# Designing a minibinder for bacterio-opsin activator

The target is bacterio-opsin activator from Halobacteria, possibly a single domain of it.

Target sequence: MPGMRAELEVSTPGDCPVAKLSRSVEGSISSISRAGDTSDGVVEQFTAPNELAASGEDCSQLFEYRSASVYQVEHDVRDCLCSAVERAGHPIANVRAEDGSLAIALHLTEIEALRDLVADLREEFGDVKIRYLLQVDSDEEGADDVVPIDRNRLTDRQQEVLETAYQMGYFAYPREANATEVAAALDIDSSTFTEHLAAAQSKLMDELLTAP

Starting binder: MSLILYLILRYYEGGVPVYKLFIPEDIRNEEDFERALEIIRFFLDVNGLDPDDDNLEISFFLFRRRR

A model of the two together, with the target as the first chain:
């Protein structure tokens, strides 16, 4: 069954206190926890620099660490983007606020659900963008062991080396080709192959560890 | 044996990637390819992007998956 992970950005998220507060901090507010099961509204907690407390902004400082604090705000469920998404039946995986905009990460099963959600949010809040969309193939042929990789970080030669090694079964167990055989196919010596492969693997590992 | 296609679409503003689409698709026939195109069209439409825009970059990774 295919699945999707999407990050939606709404530049006019309504009367959202965390989005407003994000204009008063450098960077983004990304560790937002929500509780909205009260008749009166939504409670949100987030971590931000200690300077926010001194700015005079309308939020409660609950807990102070050395360089950052946990803050709390309350607001009405009306005109709340996150509440609207949840009422439509979509659990929110992550919320981020930056410069007045709100970004919401979701997991969905079908593109039609995403299409319907975008249309609904546009009607209520205005412009909606999709900053990030990952489609995964979840059928039995191994979609779960495939991760998006930014190929543009690999040089043309690094791509060639990695693809040739893969095609020849260098990474298979039991191995179907050794380094000497792959190097020969690439018309290079084994030490050059090993250096190119190590460089390609290092870049891919970095991409995997820093990818969204 | 099957091939895994990573389709990566990026749109740039001022040299910075602002929209990203990732489709790892096991493309075996025209139907699989048309399904991937439908997702691409939706992504472009939602973001208001012209498919002929010079700031639009499409990249492919192709791997042969062992079972």
């Amino acid at each position: 069954m295919p699945g999707m992970r999407a990050e939606l950005e709404v530049s006019t998220p309504g009367d959202c206190p965390v989005a407003k507060l994000s204009r008063s901090v450098e960077g983004s507010i990304s560790s937002i926890s929500r509780a909205g099961d009260t008749s009166d509204g939504v409670v949100e907690q987030f971590t931000a620099p200690n300077e926010l407390a001194a700015s005079g902004e309308d939020c409660s400082q609950l807990f102070e660490y050395r360089s950052a604090s946990v803050y709390q705000v309350e607001h009405d469920v009306r005109d709340c983007l996150c509440s609207a998404v949840e009422r439509a039946g979509h659990p929110i995986a992550n919320v981020r606020a930056e410069d007045g905009s709100l970004a919401i990460a979701l997991h969905l099963t079908e593109i039609e659900a995403l299409r319907d959600l975008v249309a609904d949010l546009r009607e209520e809040f205005g412009d909606v963008k999709i900053r990030y969309l990952l489609q995964v193939d979840s059928d039995e042929e191994g979609a779960d062991d495939v991760v998006p990789i930014d190929r543009n970080r690999l040089t043309d030669r690094q791509q060639e080396v990695l693809e040739t090694a893969y095609q020849m079964g260098y990474f298979a167990y039991p191995r179907e080709a050794n380094a000497t055989e792959v190097a020969a196919a690439l018309d290079i010596d084994s030490s050059t192959f090993t250096e190119h492969l190590a460089a390609a693997q290092s870049k891919l590992m970095d991409e995997l560890l820093t990818a969204p | 044996m099957s091939l895994i296609l990573y389709l990566i679409l990026r749109y740039y503003e001022g040299g910075v990637p602002v929209y990203k689409l990732f489709i790892p698709e096991d493309i075996r026939n025209e139907e699989d390819f048309e399904r991937a195109l439908e997702i691409i069209r939706f992504f472009l439409d939602v973001n208001g992007l012209d498919p002929d825009d010079d700031n639009l970059e499409i990249s492919f990774f192709l791997f042969r998956r062992r079972r």

Every structure and binding effect described here comes from prediction rather than measurement.

## The binder's tail and strands

The first variant, R66I, replaces a binder tail arginine that forms a salt bridge with target E176. Its predicted effect on target engagement is about neutral, so the starting binder remains the working design. I66 finds no lasting partner, but the binder shifts and gains contacts with target M4, L134 and Q135, which may offset the lost bridge.

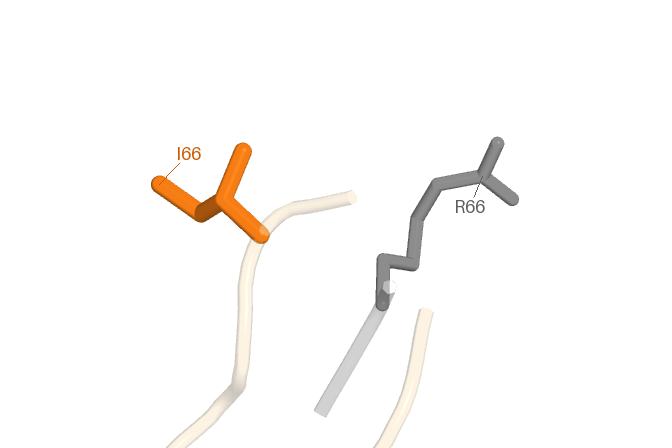
R66I, with the old side chain gray and the new one orange; target residues, blue in these close-ups, are too distant to appear here. Here and below, any dashes link polar atoms that lie close in one sampled model; only those that persist from model to model count as bonds in the text.

V18N alters a second-strand residue whose backbone hydrogen-bonds to target R131. Predicted binding is essentially unchanged. N18 only grazes R131, but binder E13 and Y19 form a salt bridge and a hydrogen bond with that arginine, plausibly compensating.

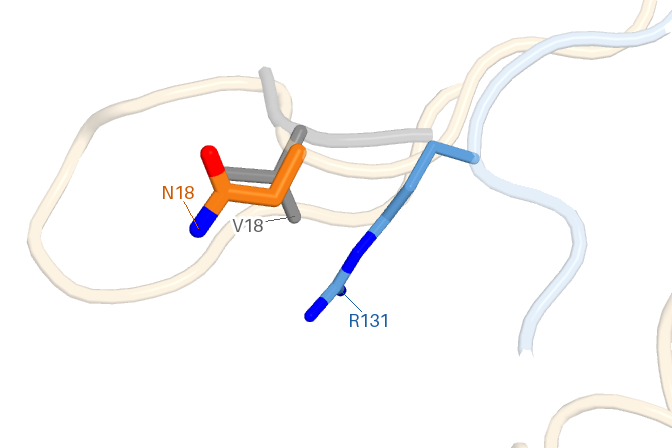
V18N beside target R131.

I8L changes a first-strand residue with no consistent target contact. In the model, this amounts to a neutral change. L8 also stays off the target, which probably explains the tolerance, although the binder shifts and loses some packing elsewhere.

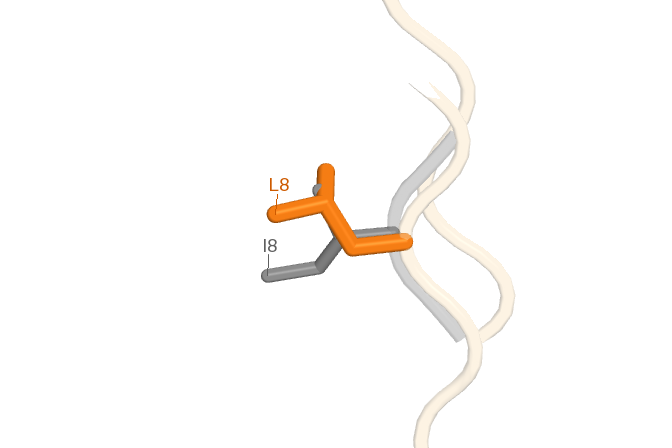
I8L, with no target residue close enough to show.

D26R+N47L+F61L alters three regions of the binder. D26 brushes target D137, N47 hydrogen-bonds with target K129 and the I130 backbone, and F61 rests against target I149, D150 and R151. Together, the substitutions are a predicted setback for binding. The variant cannot be placed reliably on the target. Leucine cannot supply asparagine's side-chain hydrogen bond, which is one possible cause among the three changes.

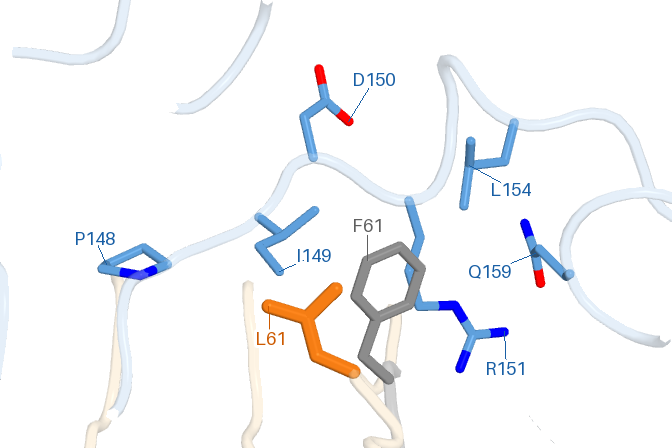
F61L near target I149, D150 and R151.

R65L replaces a third-strand arginine that only skims target D145 and Y166. According to the prediction, this variant binds about as well as the working design. L65 just reaches target V146, so neither side chain appears to contribute much.

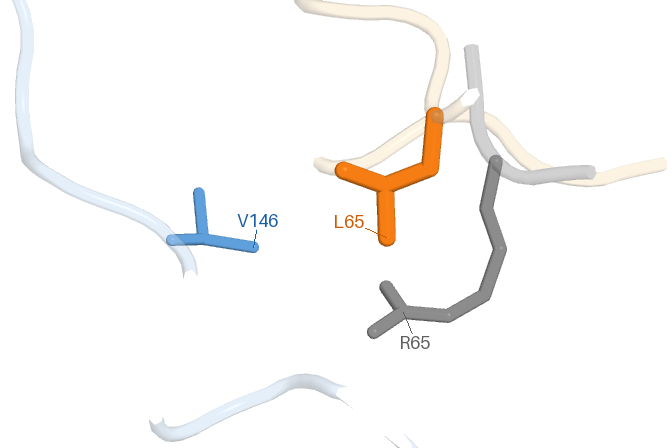
R65L beside target V146.

S59K replaces a third-strand serine that hydrogen-bonds to target N152. Modelled target engagement is comparable to that of the working design. K59 has no steady partner, while binder L3 settles against target L162 in a shifted pose. The serine's bond seems dispensable.

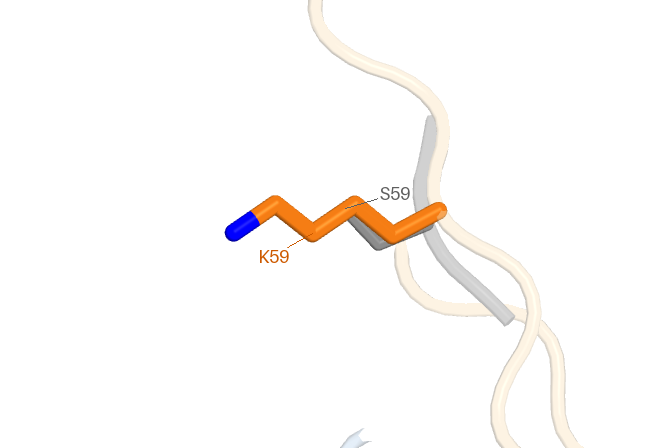
S59K, with no target residue in drawing range.

## The second and third strands

L21D+I23S+D26H changes the binder's second strand, where L21 lies against target L133, and I23 and D26 lightly touch target Q135 and D137, respectively. Predicted binding is weakened, and no trustworthy bound arrangement emerges. Placing a charged aspartate against a hydrophobic leucine is a plausible cost, though the other substitutions may contribute.

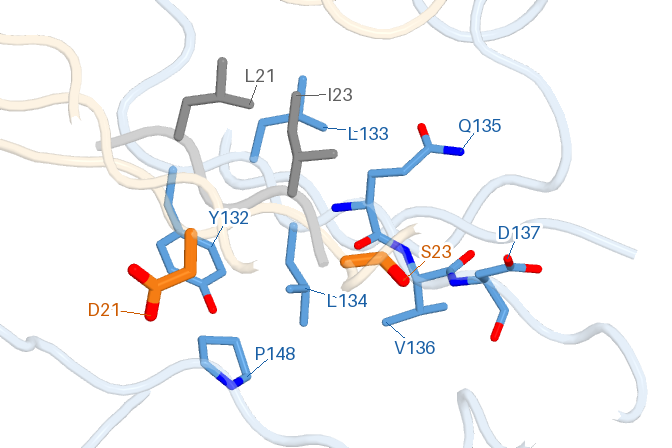
L21D+I23S along target Y132 through D137.

R64T replaces a third-strand residue that leans on target Y166 and also hydrogen-bonds to it through the backbone. The computed result is roughly neutral. T64 merely brushes target D145, but the binder moves so that its E25 bonds to target Q135 and its I39 meets target M4, perhaps balancing the loss.

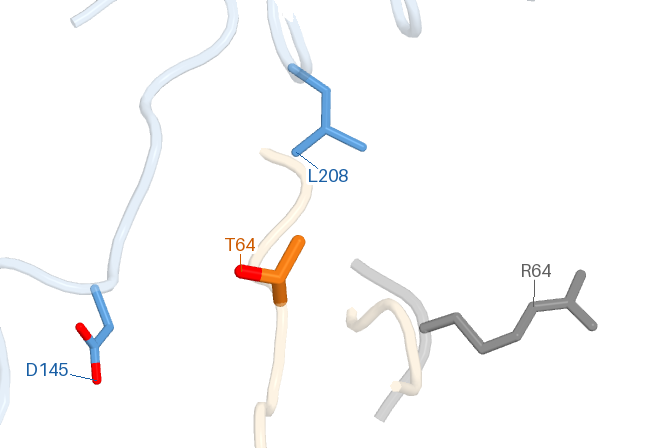
R64T with target D145 and L208.

In S2A+L21E+F60L, binder S2 has no regular contact, L21 sits against target L133, and F60 grazes target R151. Introduced together, these substitutions are expected to set binding back. The complex is too uncertain to assign contacts. Both variants with an acid at position 21 fare worse, suggesting a need for a nonpolar side chain there, although neither isolates the change.

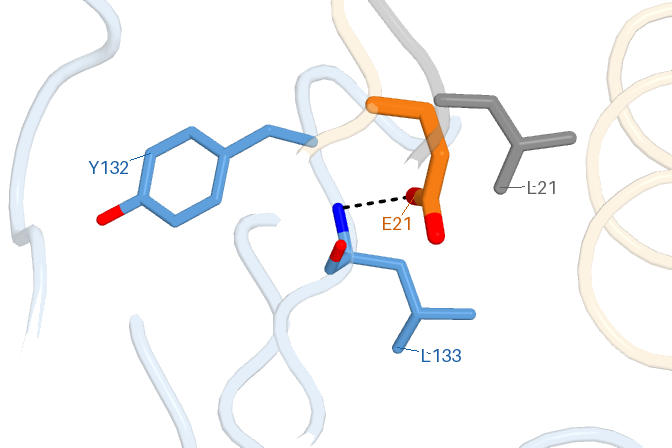
L21E beside target Y132 and L133.

## The helix and its neighbouring strands

F43M replaces a ring on the binder's helix that nestles against target I130 and L133. The variant is predicted to bind worse than the working design, with no dependable placement on the target. Here a single substitution is responsible. Methionine is also hydrophobic, so this patch probably needs the breadth and rigidity of the ring.

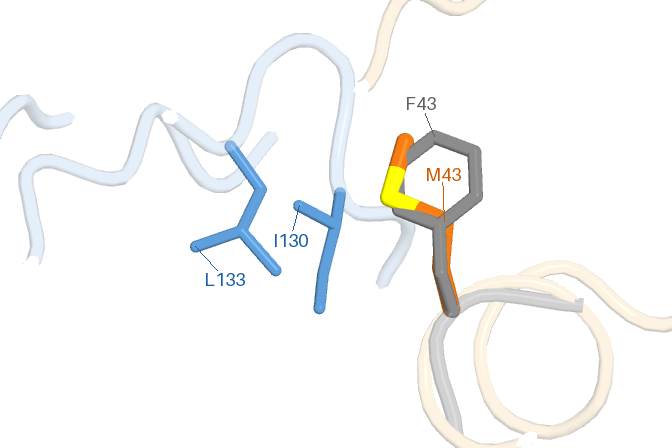
F43M with target I130 and L133.

P24L+V46F+R67S spans the binder's second strand, helix and tail. P24 rests on target Q135, while R67 has no steady contact. V46 fits against target V118 and I130, with a backbone hydrogen bond to target R122. Predicted target engagement is reduced, and the binding geometry is unresolved. Phenylalanine may be too bulky for the valine's site, but its effect cannot be separated from the others.

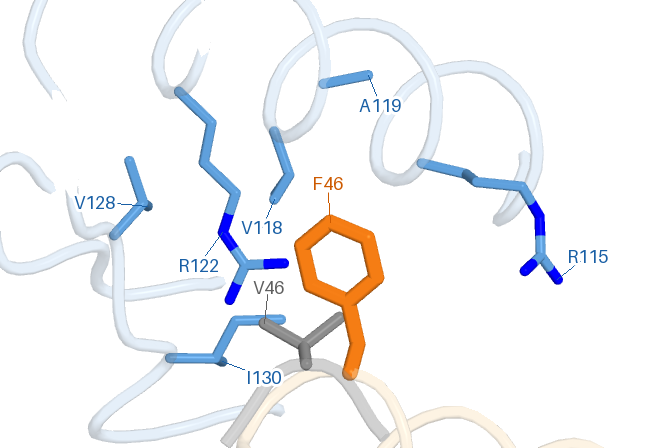
V46F among target V118, R122, V128 and I130.

V46I+F63Y+R66V changes that same valine, along with binder F63, which contacts target Y166, and R66, the partner of target E176. Predicted binding is about unchanged, so the starting sequence is still the working design. I46 preserves the valine's contacts, suggesting room for a slightly larger aliphatic group. Y63 lies along target V146 to P148 and hydrogen-bonds to the backbone of V147, a residue that binder V66 only brushes.

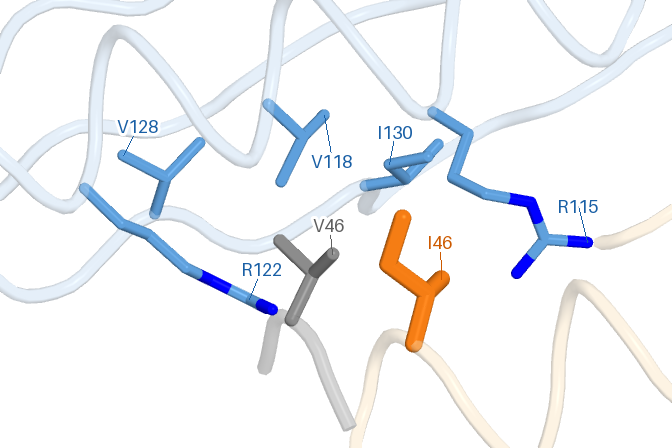
V46I among target V118, R122 and I130.

P24R replaces the second-strand proline resting on target Q135. The prediction is a large improvement, and this variant becomes the working design. R24 makes backbone-to-backbone hydrogen bonds with target Q135 and D137, extending the strand pairing made by binder K20 and F22.

Proline lacks an amide hydrogen and restricts backbone shape, so removing it may matter more than adding arginine. Leucine also removed it, in a variant that fared worse, but V46F could have masked a benefit there. The pose shifts too: binder F61 moves from target I149 to L162, and binder E25 bonds to target Q135 while approaching the negatively charged D137.

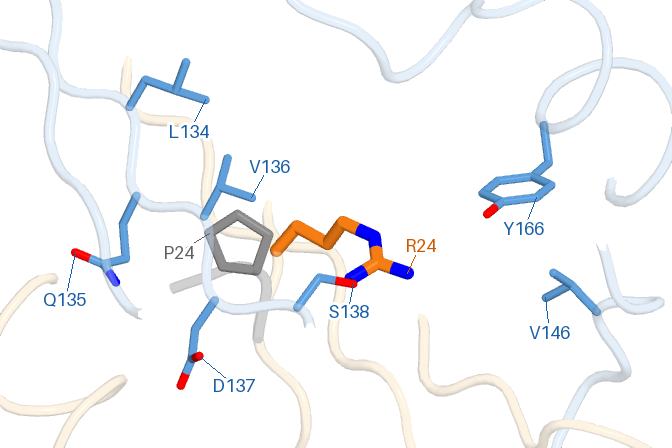
P24R alongside target Q135, V136 and D137.

L21F+F42M+F61Y alters three hydrophobic binder residues. L21 touches target L133; F42 sits among target I111, L114, R115, V118 and I130; and F61 now contacts target L162, F171, L197 and Q201. Introduced into the working design, the set is a large predicted setback. No reliable complex is obtained. Losing the well-surrounded ring at position 42 may echo F43M, although added bulk at 21 or a hydroxyl at 61 could also hurt.

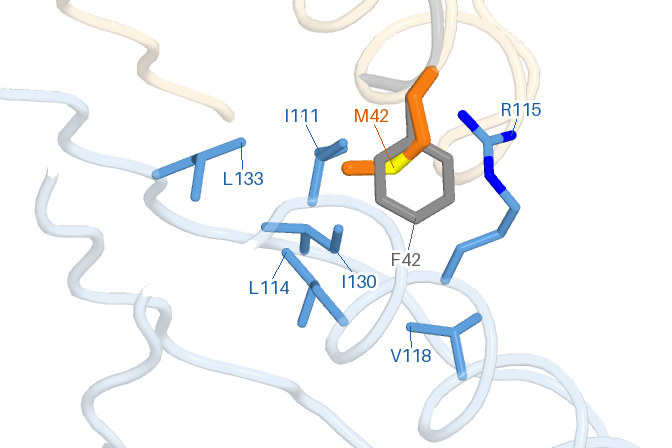
F42M among target I111, L114, V118 and I130.

## Around the paired strands

In Y6F+F22K+F33Y, binder Y6 lies against target Y166 and F171, while F33 has no stable contact. Binder F22 pairs its backbone with target L133 and Q135 and touches L134 and Y173. According to the prediction, the variant binds worse than the working design. K22 keeps the pairing and contacts target Y132 and L134 but not Y173, F6 disengages, and Y33 reaches target L208. Lost aromatic packing at position 6, 22 or both may outweigh that gain.

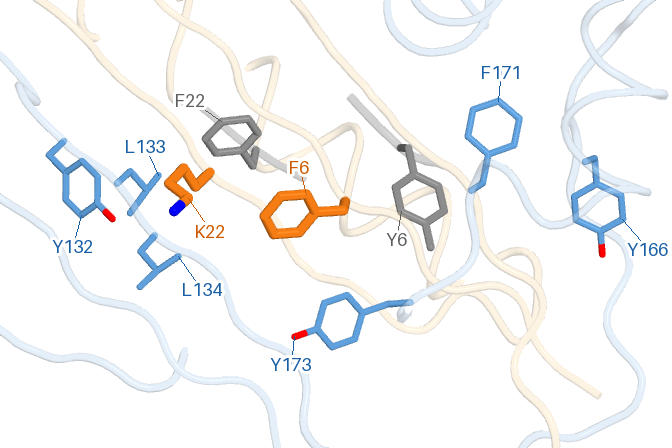
Y6F+F22K with target Y132, L134, Y166, F171 and Y173.

P17V replaces a second-strand proline with no persistent target contact. Computed engagement is comparable to that of the working design, which is retained. V17 makes no steady contact either, though binder V46 gains one with target K129. Removing a proline seems to help only where the freed backbone can find a partner.

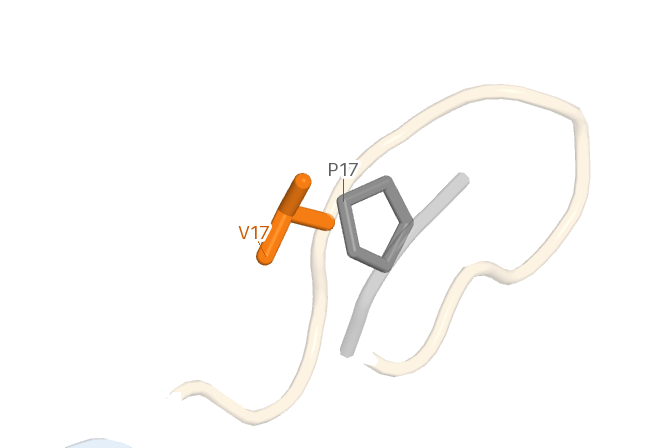
P17V, with no target residue near enough to draw.

In E25D+A36V+D54P, binder E25 hydrogen-bonds to target Q135 but lies near the like-charged D137. Neither A36 in the binder's helix nor D54 in a loop steadily touches the target. Predicted binding improves, and all three substitutions are carried forward.

D25 keeps the Q135 bond, rests against D137 and hydrogen-bonds to its backbone, while binder R24 and D26 gain contact with target S138. The shorter acid may trade repulsion for a useful bond. V36 and P54 remain off the target, but they could help indirectly through the fold, so D25 cannot take sole credit.

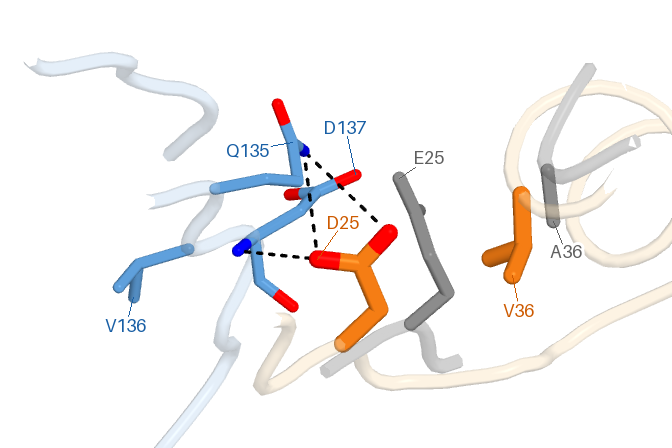
E25D+A36V with target Q135, V136 and D137.

## The interface as a whole

The best design overall is P24R+E25D+A36V+D54P, predicted to bind far better than the starting binder.

Final sequence: MSLILYLILRYYEGGVPVYKLFIRDDIRNEEDFERVLEIIRFFLDVNGLDPDDPNLEISFFLFRRRR

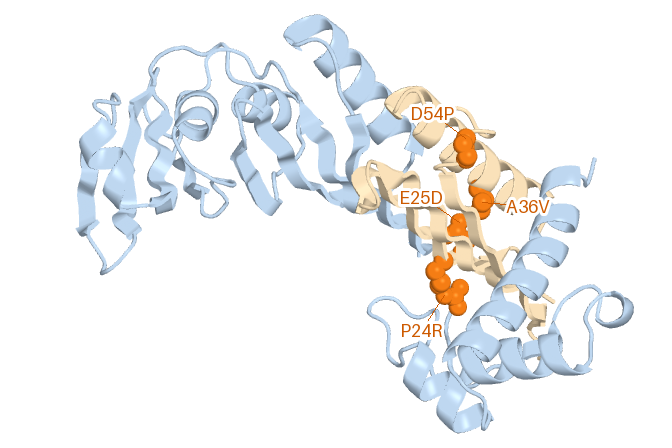
The final complex, with the target pale blue, the binder pale orange and the side chains that differ from the start as orange spheres.

The predictions favor a binder whose second strand pairs with target R131 through D137, using the backbone at positions 20, 22, 24 and 26. Position 24 appears to need a free backbone amide, as arginine provides. A short hydrogen-bond acceptor seems to suit position 25, and leucine at 21 offers target L133 a nonpolar partner.

On the binder's helix, they favor phenylalanines at 42 and 43, valine or isoleucine at 46, and asparagine at 47 to bond with the target's I130 backbone. Aromatic binder residues Y6, F61 and F63 cover a second patch around target L162, Y166 and F171. Positions 8, 17, 18, 59 and 64 to 66 tolerate the substitutions tried, although all but 17 were varied before P24R shifted the pose.

The predictions most directly disfavor proline at 24 and methionine at 43. Acids at 21, lysine at 22, methionine at 42, a bulky ring at 46 and leucine at 47 also look worth avoiding, with less certainty because each appears only alongside other substitutions.